Q: What surface of the target does this binder cover? The target is a Flavobacteriia protein of the polyketide cyclase / dehydrase and lipid transport family, and the design is a 70-residue minibinder.

Target: MVEYSTIVKASLEKVWQHLILKIEKPENFVPGVSDVIILEKNEDFVNRKMTITTPENATTLVEKITFVPYKVRFLLLEHPKFEGYVDNDIKFISENETEMTFTINWKDKTTQFEFDNSEMVKNAVLKTKTFIENN

Starting design: SKAELRAIFQNFLDFFKEEAKNNPLLKKKLEKFEKAFEKLFGDDSDKIDEDKLKELNGHAADLAKSFMAI

A model of the two together, with the target as the first chain:
């Protein structure tokens, strides 16, 4: 399990609305996302299917997404190799400064091996920060 | 143990070999992983060379990125 935190130059509510937007519009935040399908949505969770395409591969995955005030959890329901979750957490710093933290806890389904996701989580946090600050 | 690590990375290798059959960019990354795999596991020593393990882990993480979305 690894995490990365940054300060976003935006209000708590602005950052939160972007994290909520990411649930149904992940293509604005995550490179290579396409074919987003909301399989089920209610007050407790969203089940989302999507395709991730990189130059190297195309992968379809399903996530159960849950949220409480200032935390969103993306739990893998279906993935060809991995299981686990990602958390997006925010914390008030000041009127125009919000601490945003992503935590990744993904493991190989068969071996339970945990990869070094440190660079990937850092890049995801910084990309999301840039998008929020420019939109 | 080194044997347990080999089994873990062999399972990973087998998965990506199948995925890379028709994808040259993934195959190129897999070749780097395979080379690091042989550097670490290609002798009869039961001691883990930590520098070789770090290299192998780096290539494993690079392959895994193609299957992740966060």
């Amino acid at each position: 399990m690894v995490e990365y935190s940054t300060i976003v130059k935006a209000s708590l509510e602005k950052v939160w609305q972007h994290l909520i937007l990411k649930i149904e519009k992940p293509e604005n935040f995550v490179p290579g996302v396409s074919d987003v399908i909301i399989l089920e949505k209610n007050e407790d969770f969203v089940n989302r299917k999507m395709t991730i395409t990189t130059p190297e591969n195309a992968t379809t995955l399903v996530e159960k997404i849950t949220f409480v005030p200032y935390k969103v959890r993306f739990l893998l329901l279906e993935h060809p190799k991995f299981e686990g979750y990602v958390d997006n957490d925010i914390k008030f710093i000041s009127e125009n400064e919000t601490e945003m933290t992503f935590t990744i806890n993904w493991k190989d389904k068969t071996t339970q091996f945990e990869f070094d996701n440190s660079e990937m989580v850092k890049n995801a946090v910084l990309k999301t920060k840039t998008f929020i600050e420019n939109n | 143990s080194k044997a347990e690590l080999r089994a873990i990375f062999q399972n990973f290798l087998d998965f990506f070999k199948e995925e890379a059959k028709n994808n040259p960019l993934l195959k190129k990354k897999l070749e780097k992983f395979e080379k690091a795999f042989e550097k670490l596991f290609g002798d009869d020593s039961d001691k883990i060379d930590e520098d070789k393990l770090k290299e192998l882990n780096g290539h494993a993480a690079d392959l895994a990125k193609s299957f992740m979305a966060i």

A: It covers a hydrophobic pocket and the loops around it. The binder's C-terminal tail reaches in among target V86, I104, W106, M120, V121 and A124. Its three helices meet the target loops carrying E56, K81 and F115. All structures and binding effects here are computed predictions, with no experiment behind them.

Q: Taking that design as the baseline, what do the binder mutations K29H and I70M do?

A: K29, in helix 2, forms a salt bridge with target E56, while I70, the last residue, sits in the pocket. The variant ranks far worse. It has no reliable predicted placement, so either the lost charge or the altered pocket fit could be responsible.

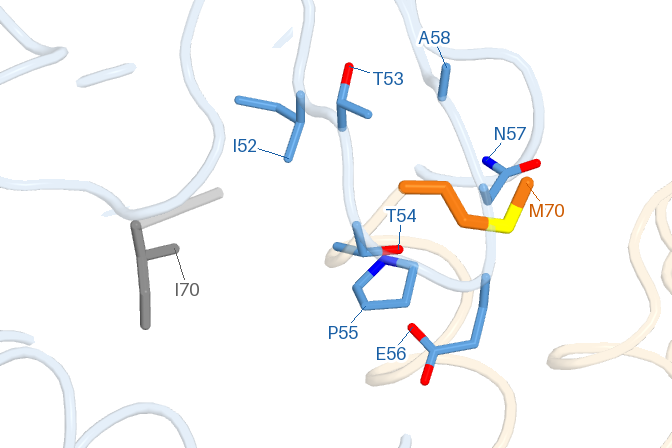
I70M, overlaid on the baseline pose near target I52 through A58, with the old side chain gray, the new one orange and target residues blue. Throughout, dashed lines are the polar contacts of just the one model drawn; the description keeps to bonds found in a majority of the models.

Q: What about I8A with N23D?

A: I8, in helix 1, rests on target T111 and F113. N23, in the following loop, hydrogen-bonds to the backbone of target E56. This pair underperforms badly in silico, and its binding mode is uncertain. Alanine offers less hydrophobic surface and aspartate may repel E56, but the effects cannot be separated.

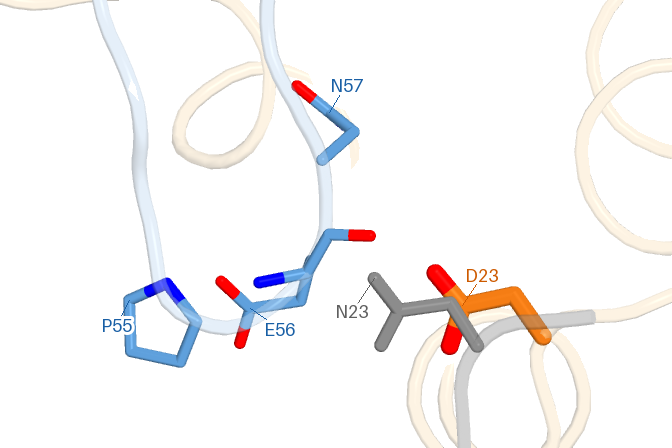
N23D beside target P55, E56 and N57.

Q: And I70L alone?

A: I70 contacts target V86, I104, M120, V121 and A124. The variant ranks about level, so the baseline stays. Leucine meets the same residues, and its backbone hydrogen-bonds to target K22. The pocket apparently accepts either of these equally sized, branched side chains.

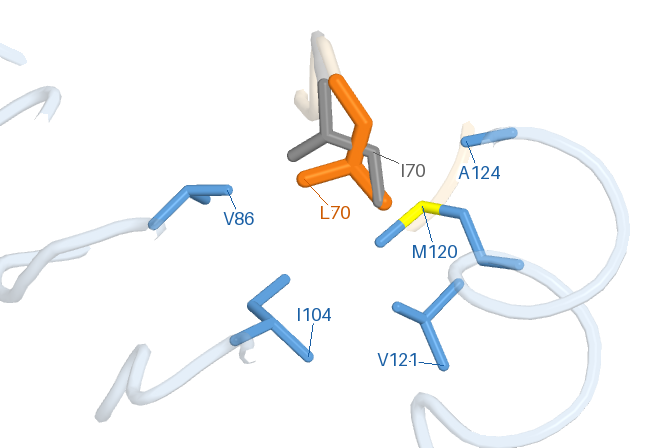
I70L among target V86, I104, M120, V121 and A124.

Q: How do L26R and M68N fare?

A: L26, in helix 2, touches target E56, and M68, in the tail, lies against target F82, W106, N117 and M120. The result is inferior by the score. R26 hydrogen-bonds to target N57 and the E56 backbone, while N68 retains only W106 and M120. Lost hydrophobic packing may outweigh the new bonds, though neither mutation is isolated.

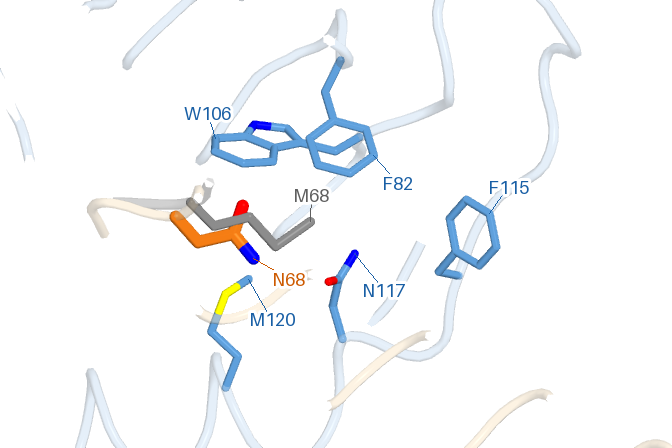
M68N with target F82, W106, N117 and M120.

Q: What happens with F12D?

A: F12, in helix 1, leans on target F115. This variant ranks far better and becomes the baseline. D12 still touches F115 and forms a salt bridge with target K81, while binder N11 switches its hydrogen bond from K81 to target D108. The new charge pair probably more than compensates for placing aspartate near the acidic D108.

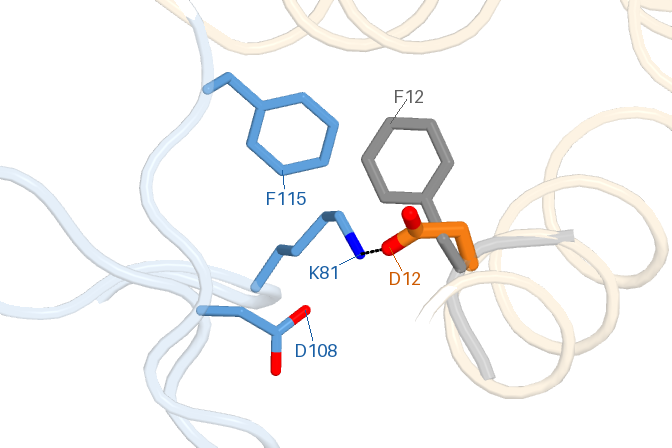
F12D with target K81, D108 and F115.

Q: With D12 in place, what do K29E and A64E do?

A: K29 pairs with target E56, and A64, in helix 3, sits against target F115. The variant is far inferior by the score. E29 has no lasting contact. E64 reaches target K81, F82 and F115, but binder F9 and A60 lose their packing. Charge repulsion at 29 and crowding at 64 are both plausible causes.

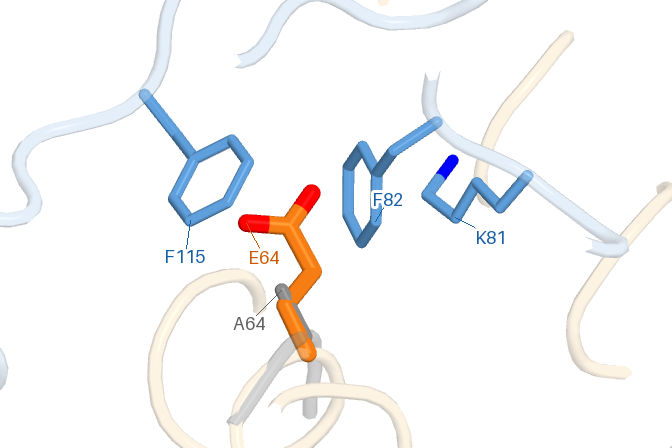
A64E beside target K81, F82 and F115.

Q: How about S66T?

A: S66, in helix 3, only grazes target T54, E56, N57 and T59. The ranking is essentially unchanged, and serine stays. Threonine touches E56 and hydrogen-bonds to N57, so extra modeled contacts need not bring a gain.

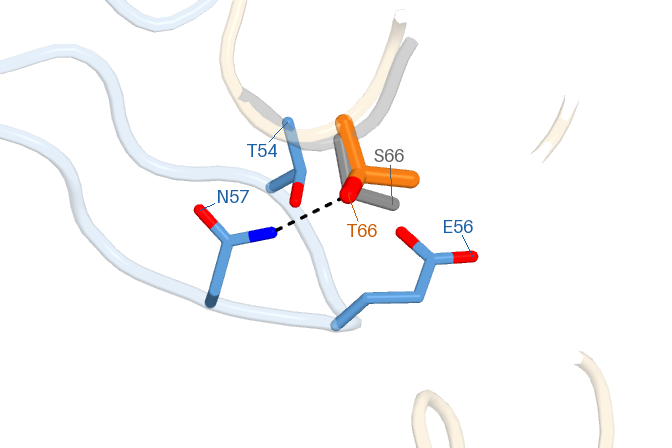
S66T near target T54, E56 and N57.

Q: What does F15D do?

A: F15, in helix 1, lies against target P80 and K81. The variant underperforms by a wide margin in silico. D15 loses that packing and sits near target D108, while binder N11 loses its bond to D108. Unlike D12, this aspartate gains no salt bridge to offset the likely repulsion.

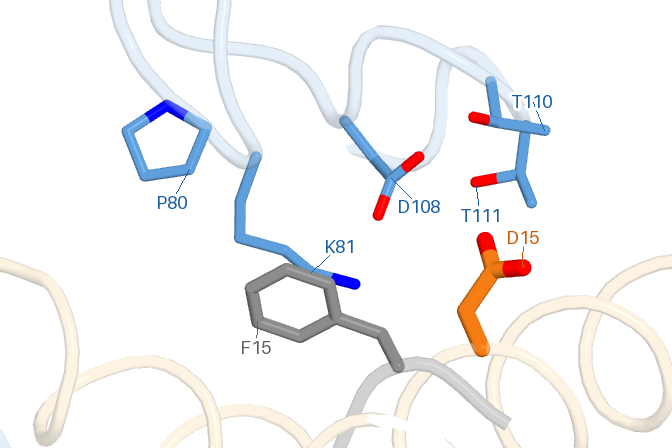
F15D with target P80, K81 and D108.

Q: And F15H together with I70S?

A: F15 covers target P80 and K81, and I70 occupies the pocket. This combination ranks far worse, with no dependable pose from which to read contacts. Both mutations make hydrophobic contact residues more polar, which may be the cost, but their shares are unknown.

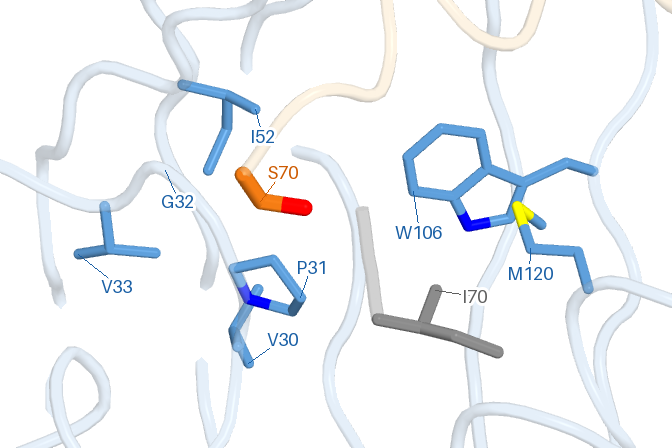
I70S, overlaid on the baseline pose, with target V30, I52, W106 and M120.

Q: What comes of N11L with A69T?

A: N11, in helix 1, hydrogen-bonds to target D108 and touches T110 and T111. A69, in the tail, contacts target I52. By the score, the variant is far inferior. L11 keeps the packing but cannot make the bond. T69 adds target V30, while binder I70 loses a backbone bond it makes to target K22 in the baseline. Both the missing D108 bond and a shifted tail could matter.

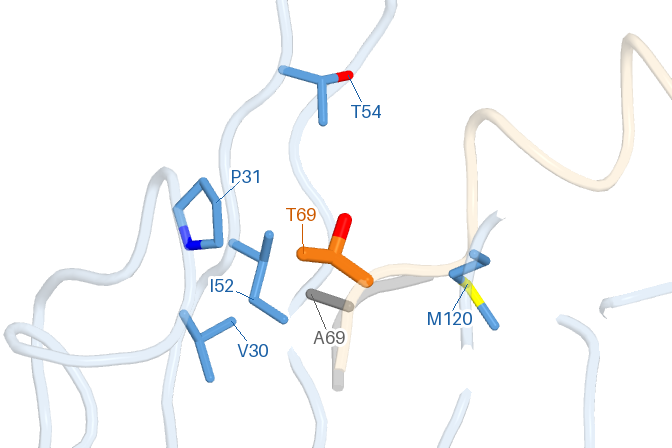
A69T near target V30, I52 and M120.

Q: How does S66L compare?

A: S66 is still only skimming the target around E56. The variant outperforms the baseline in silico, so L66 is carried forward with D12. Leucine rests against E56, and binder M68 regains contact with target N117. Since threonine also reaches E56 without a gain, the benefit may come from leucine's larger nonpolar surface or a better-seated tail.

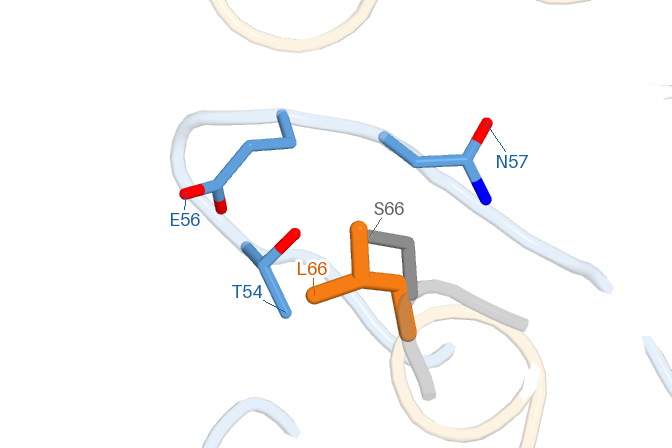
S66L near target T54, E56 and N57.

Q: What about I8Y?

A: In this baseline, I8 contacts target F113. The variant ranks far worse. Tyrosine touches target T111 instead, and farther away binder K29 loses its salt bridge and M68 its contact with target N117. The bulky ring may nudge the whole binder out of position.

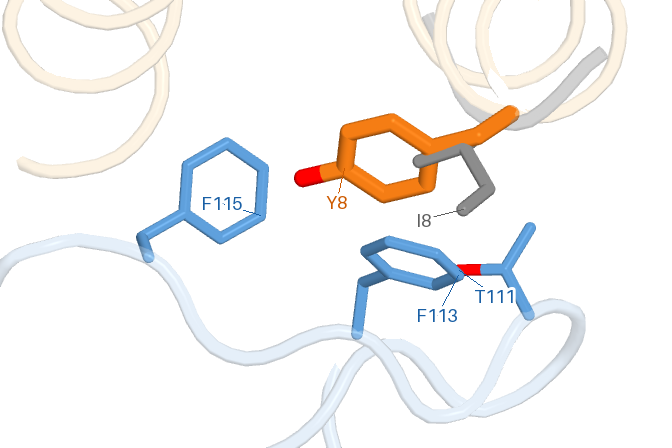
I8Y with target T111, F113 and F115.

Q: What does N11L do by itself?

A: N11 bonds to target D108 and lies against T110 and T111. The variant is inferior by the score. Leucine keeps both threonine contacts but loses the bond, and binder I8, D12 and A60 lose packing on target F113 or F115. That suggests the asparagine helps align the binder along this loop.

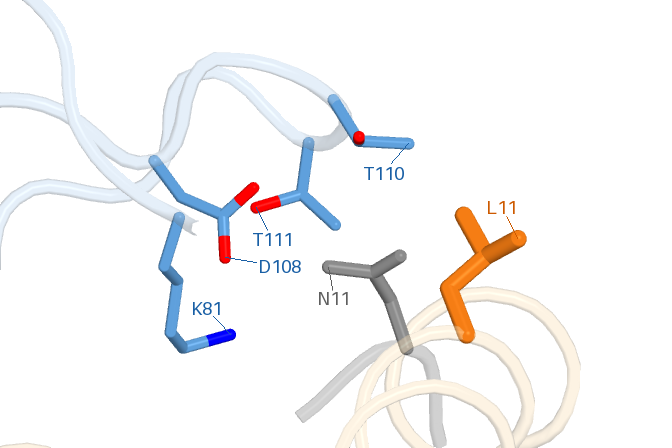
N11L with target K81, D108, T110 and T111.

Q: And F16L with E19R?

A: Both are in helix 1, where F16 touches target K81 and E19 just brushes target N57. The pair underperforms heavily in silico. L16 has no consistent contact and R19 makes only glancing ones, although binder K65 gains a salt bridge with target E119. Losing the ring beside K81 may hurt, but so may the charge reversal.

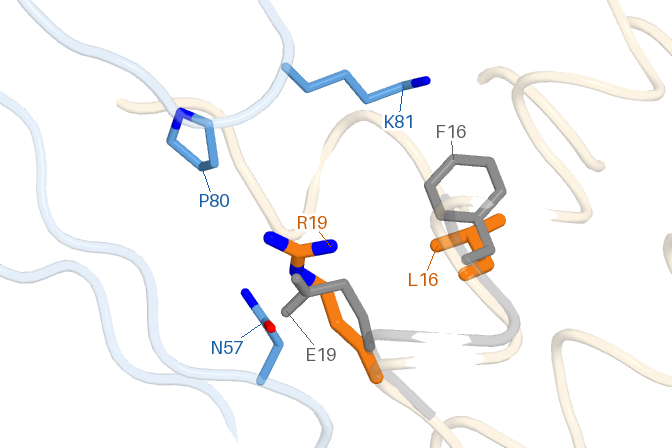
E19R and F16L with target N57, P80 and K81.

Q: How does I8F fare?

A: I8 rests on target F113, and the variant ranks worse. Phenylalanine reaches both T111 and F113, yet binder D12 and A60 lose contact with target F115. As with tyrosine, an aromatic ring here seems to disturb the fit elsewhere.

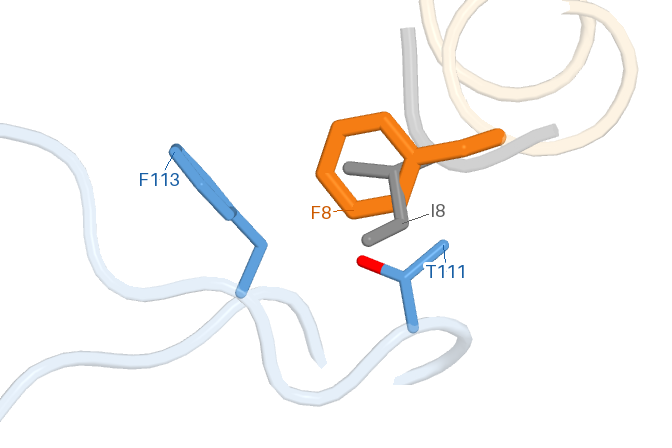
I8F beside target T111 and F113.

Q: What happens with A64W?

A: A64 has its methyl group against target F115. This variant is far inferior by the score. Tryptophan spreads over target H79, K81, F82 and F115, but binder I8 loses target F113 and binder N11 loses its bond to target D108. The large ring probably wedges helix 1 away from its partners.

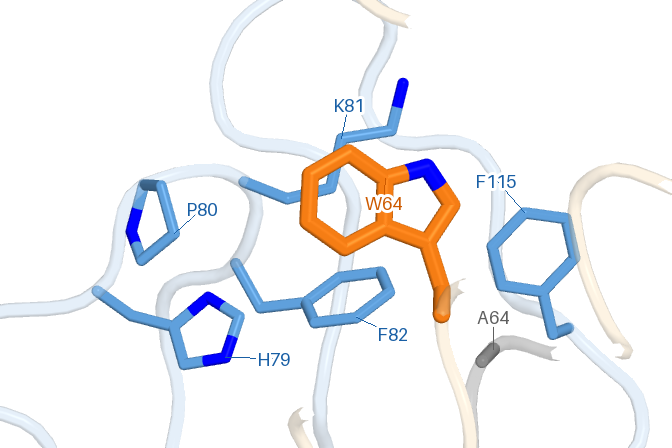
A64W among target H79, K81, F82 and F115.

Q: What about N23K with A61S?

A: N23 bonds to the backbone of target E56, while A61, in helix 3, scarcely reaches target F115 and D116. The variant is superior by the score and becomes the baseline. K23 hydrogen-bonds to target N57, as does the backbone of binder L66, although K29 loses its salt bridge and D12 its contact with target F115. S61 remains peripheral. The bonds to N57 are a plausible explanation, but neither mutation can be credited alone.

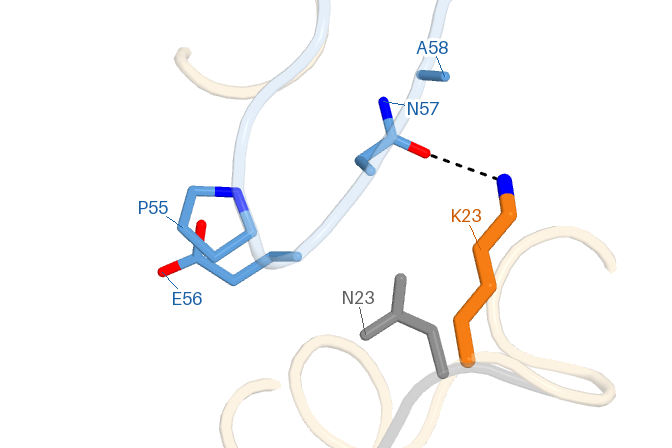
N23K beside target P55, E56, N57 and A58.

Q: Which design ranks best overall?

A: The one carrying F12D, N23K, A61S and S66L, which ranks far better than the start.

Final design: SKAELRAIFQNDLDFFKEEAKNKPLLKKKLEKFEKAFEKLFGDDSDKIDEDKLKELNGHASDLAKLFMAI

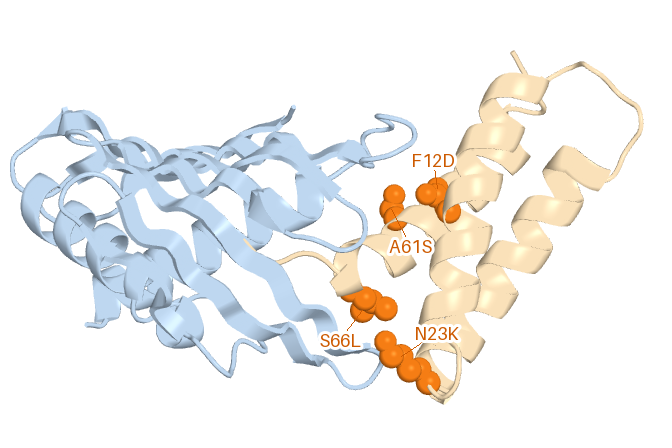
The final complex, with the target pale blue, the binder pale orange and the side chains from F12D, N23K, A61S and S66L as orange spheres.

Q: So what does this target want from a binder?

A: The predictions favor a hydrophobic tail, with isoleucine or leucine at binder position 70 in the pocket. The best design also keeps F67 against target N57 and T59, M68 against target F82 and W106, and A69 against target I52. The case for M68 and A69 rests on paired mutations, and that for F67 on contacts alone.

Along helix 1, they favor aspartate at 12 to pair with target K81, asparagine at 11 to bond with target D108, phenylalanine at 15 over target P80 and K81, and isoleucine at 8 beside target F113. Near target E56 and N57, they favor leucine at 66, along with lysine at 23, which is assessed only together with serine at 61.

They argue against aromatic rings at 8, bulk in place of alanine at 64, aspartate at 15 and, less certainly, polar replacements in the tail or acids facing target E56. A larger side chain can touch more of this target and still rank worse when contacts elsewhere give way.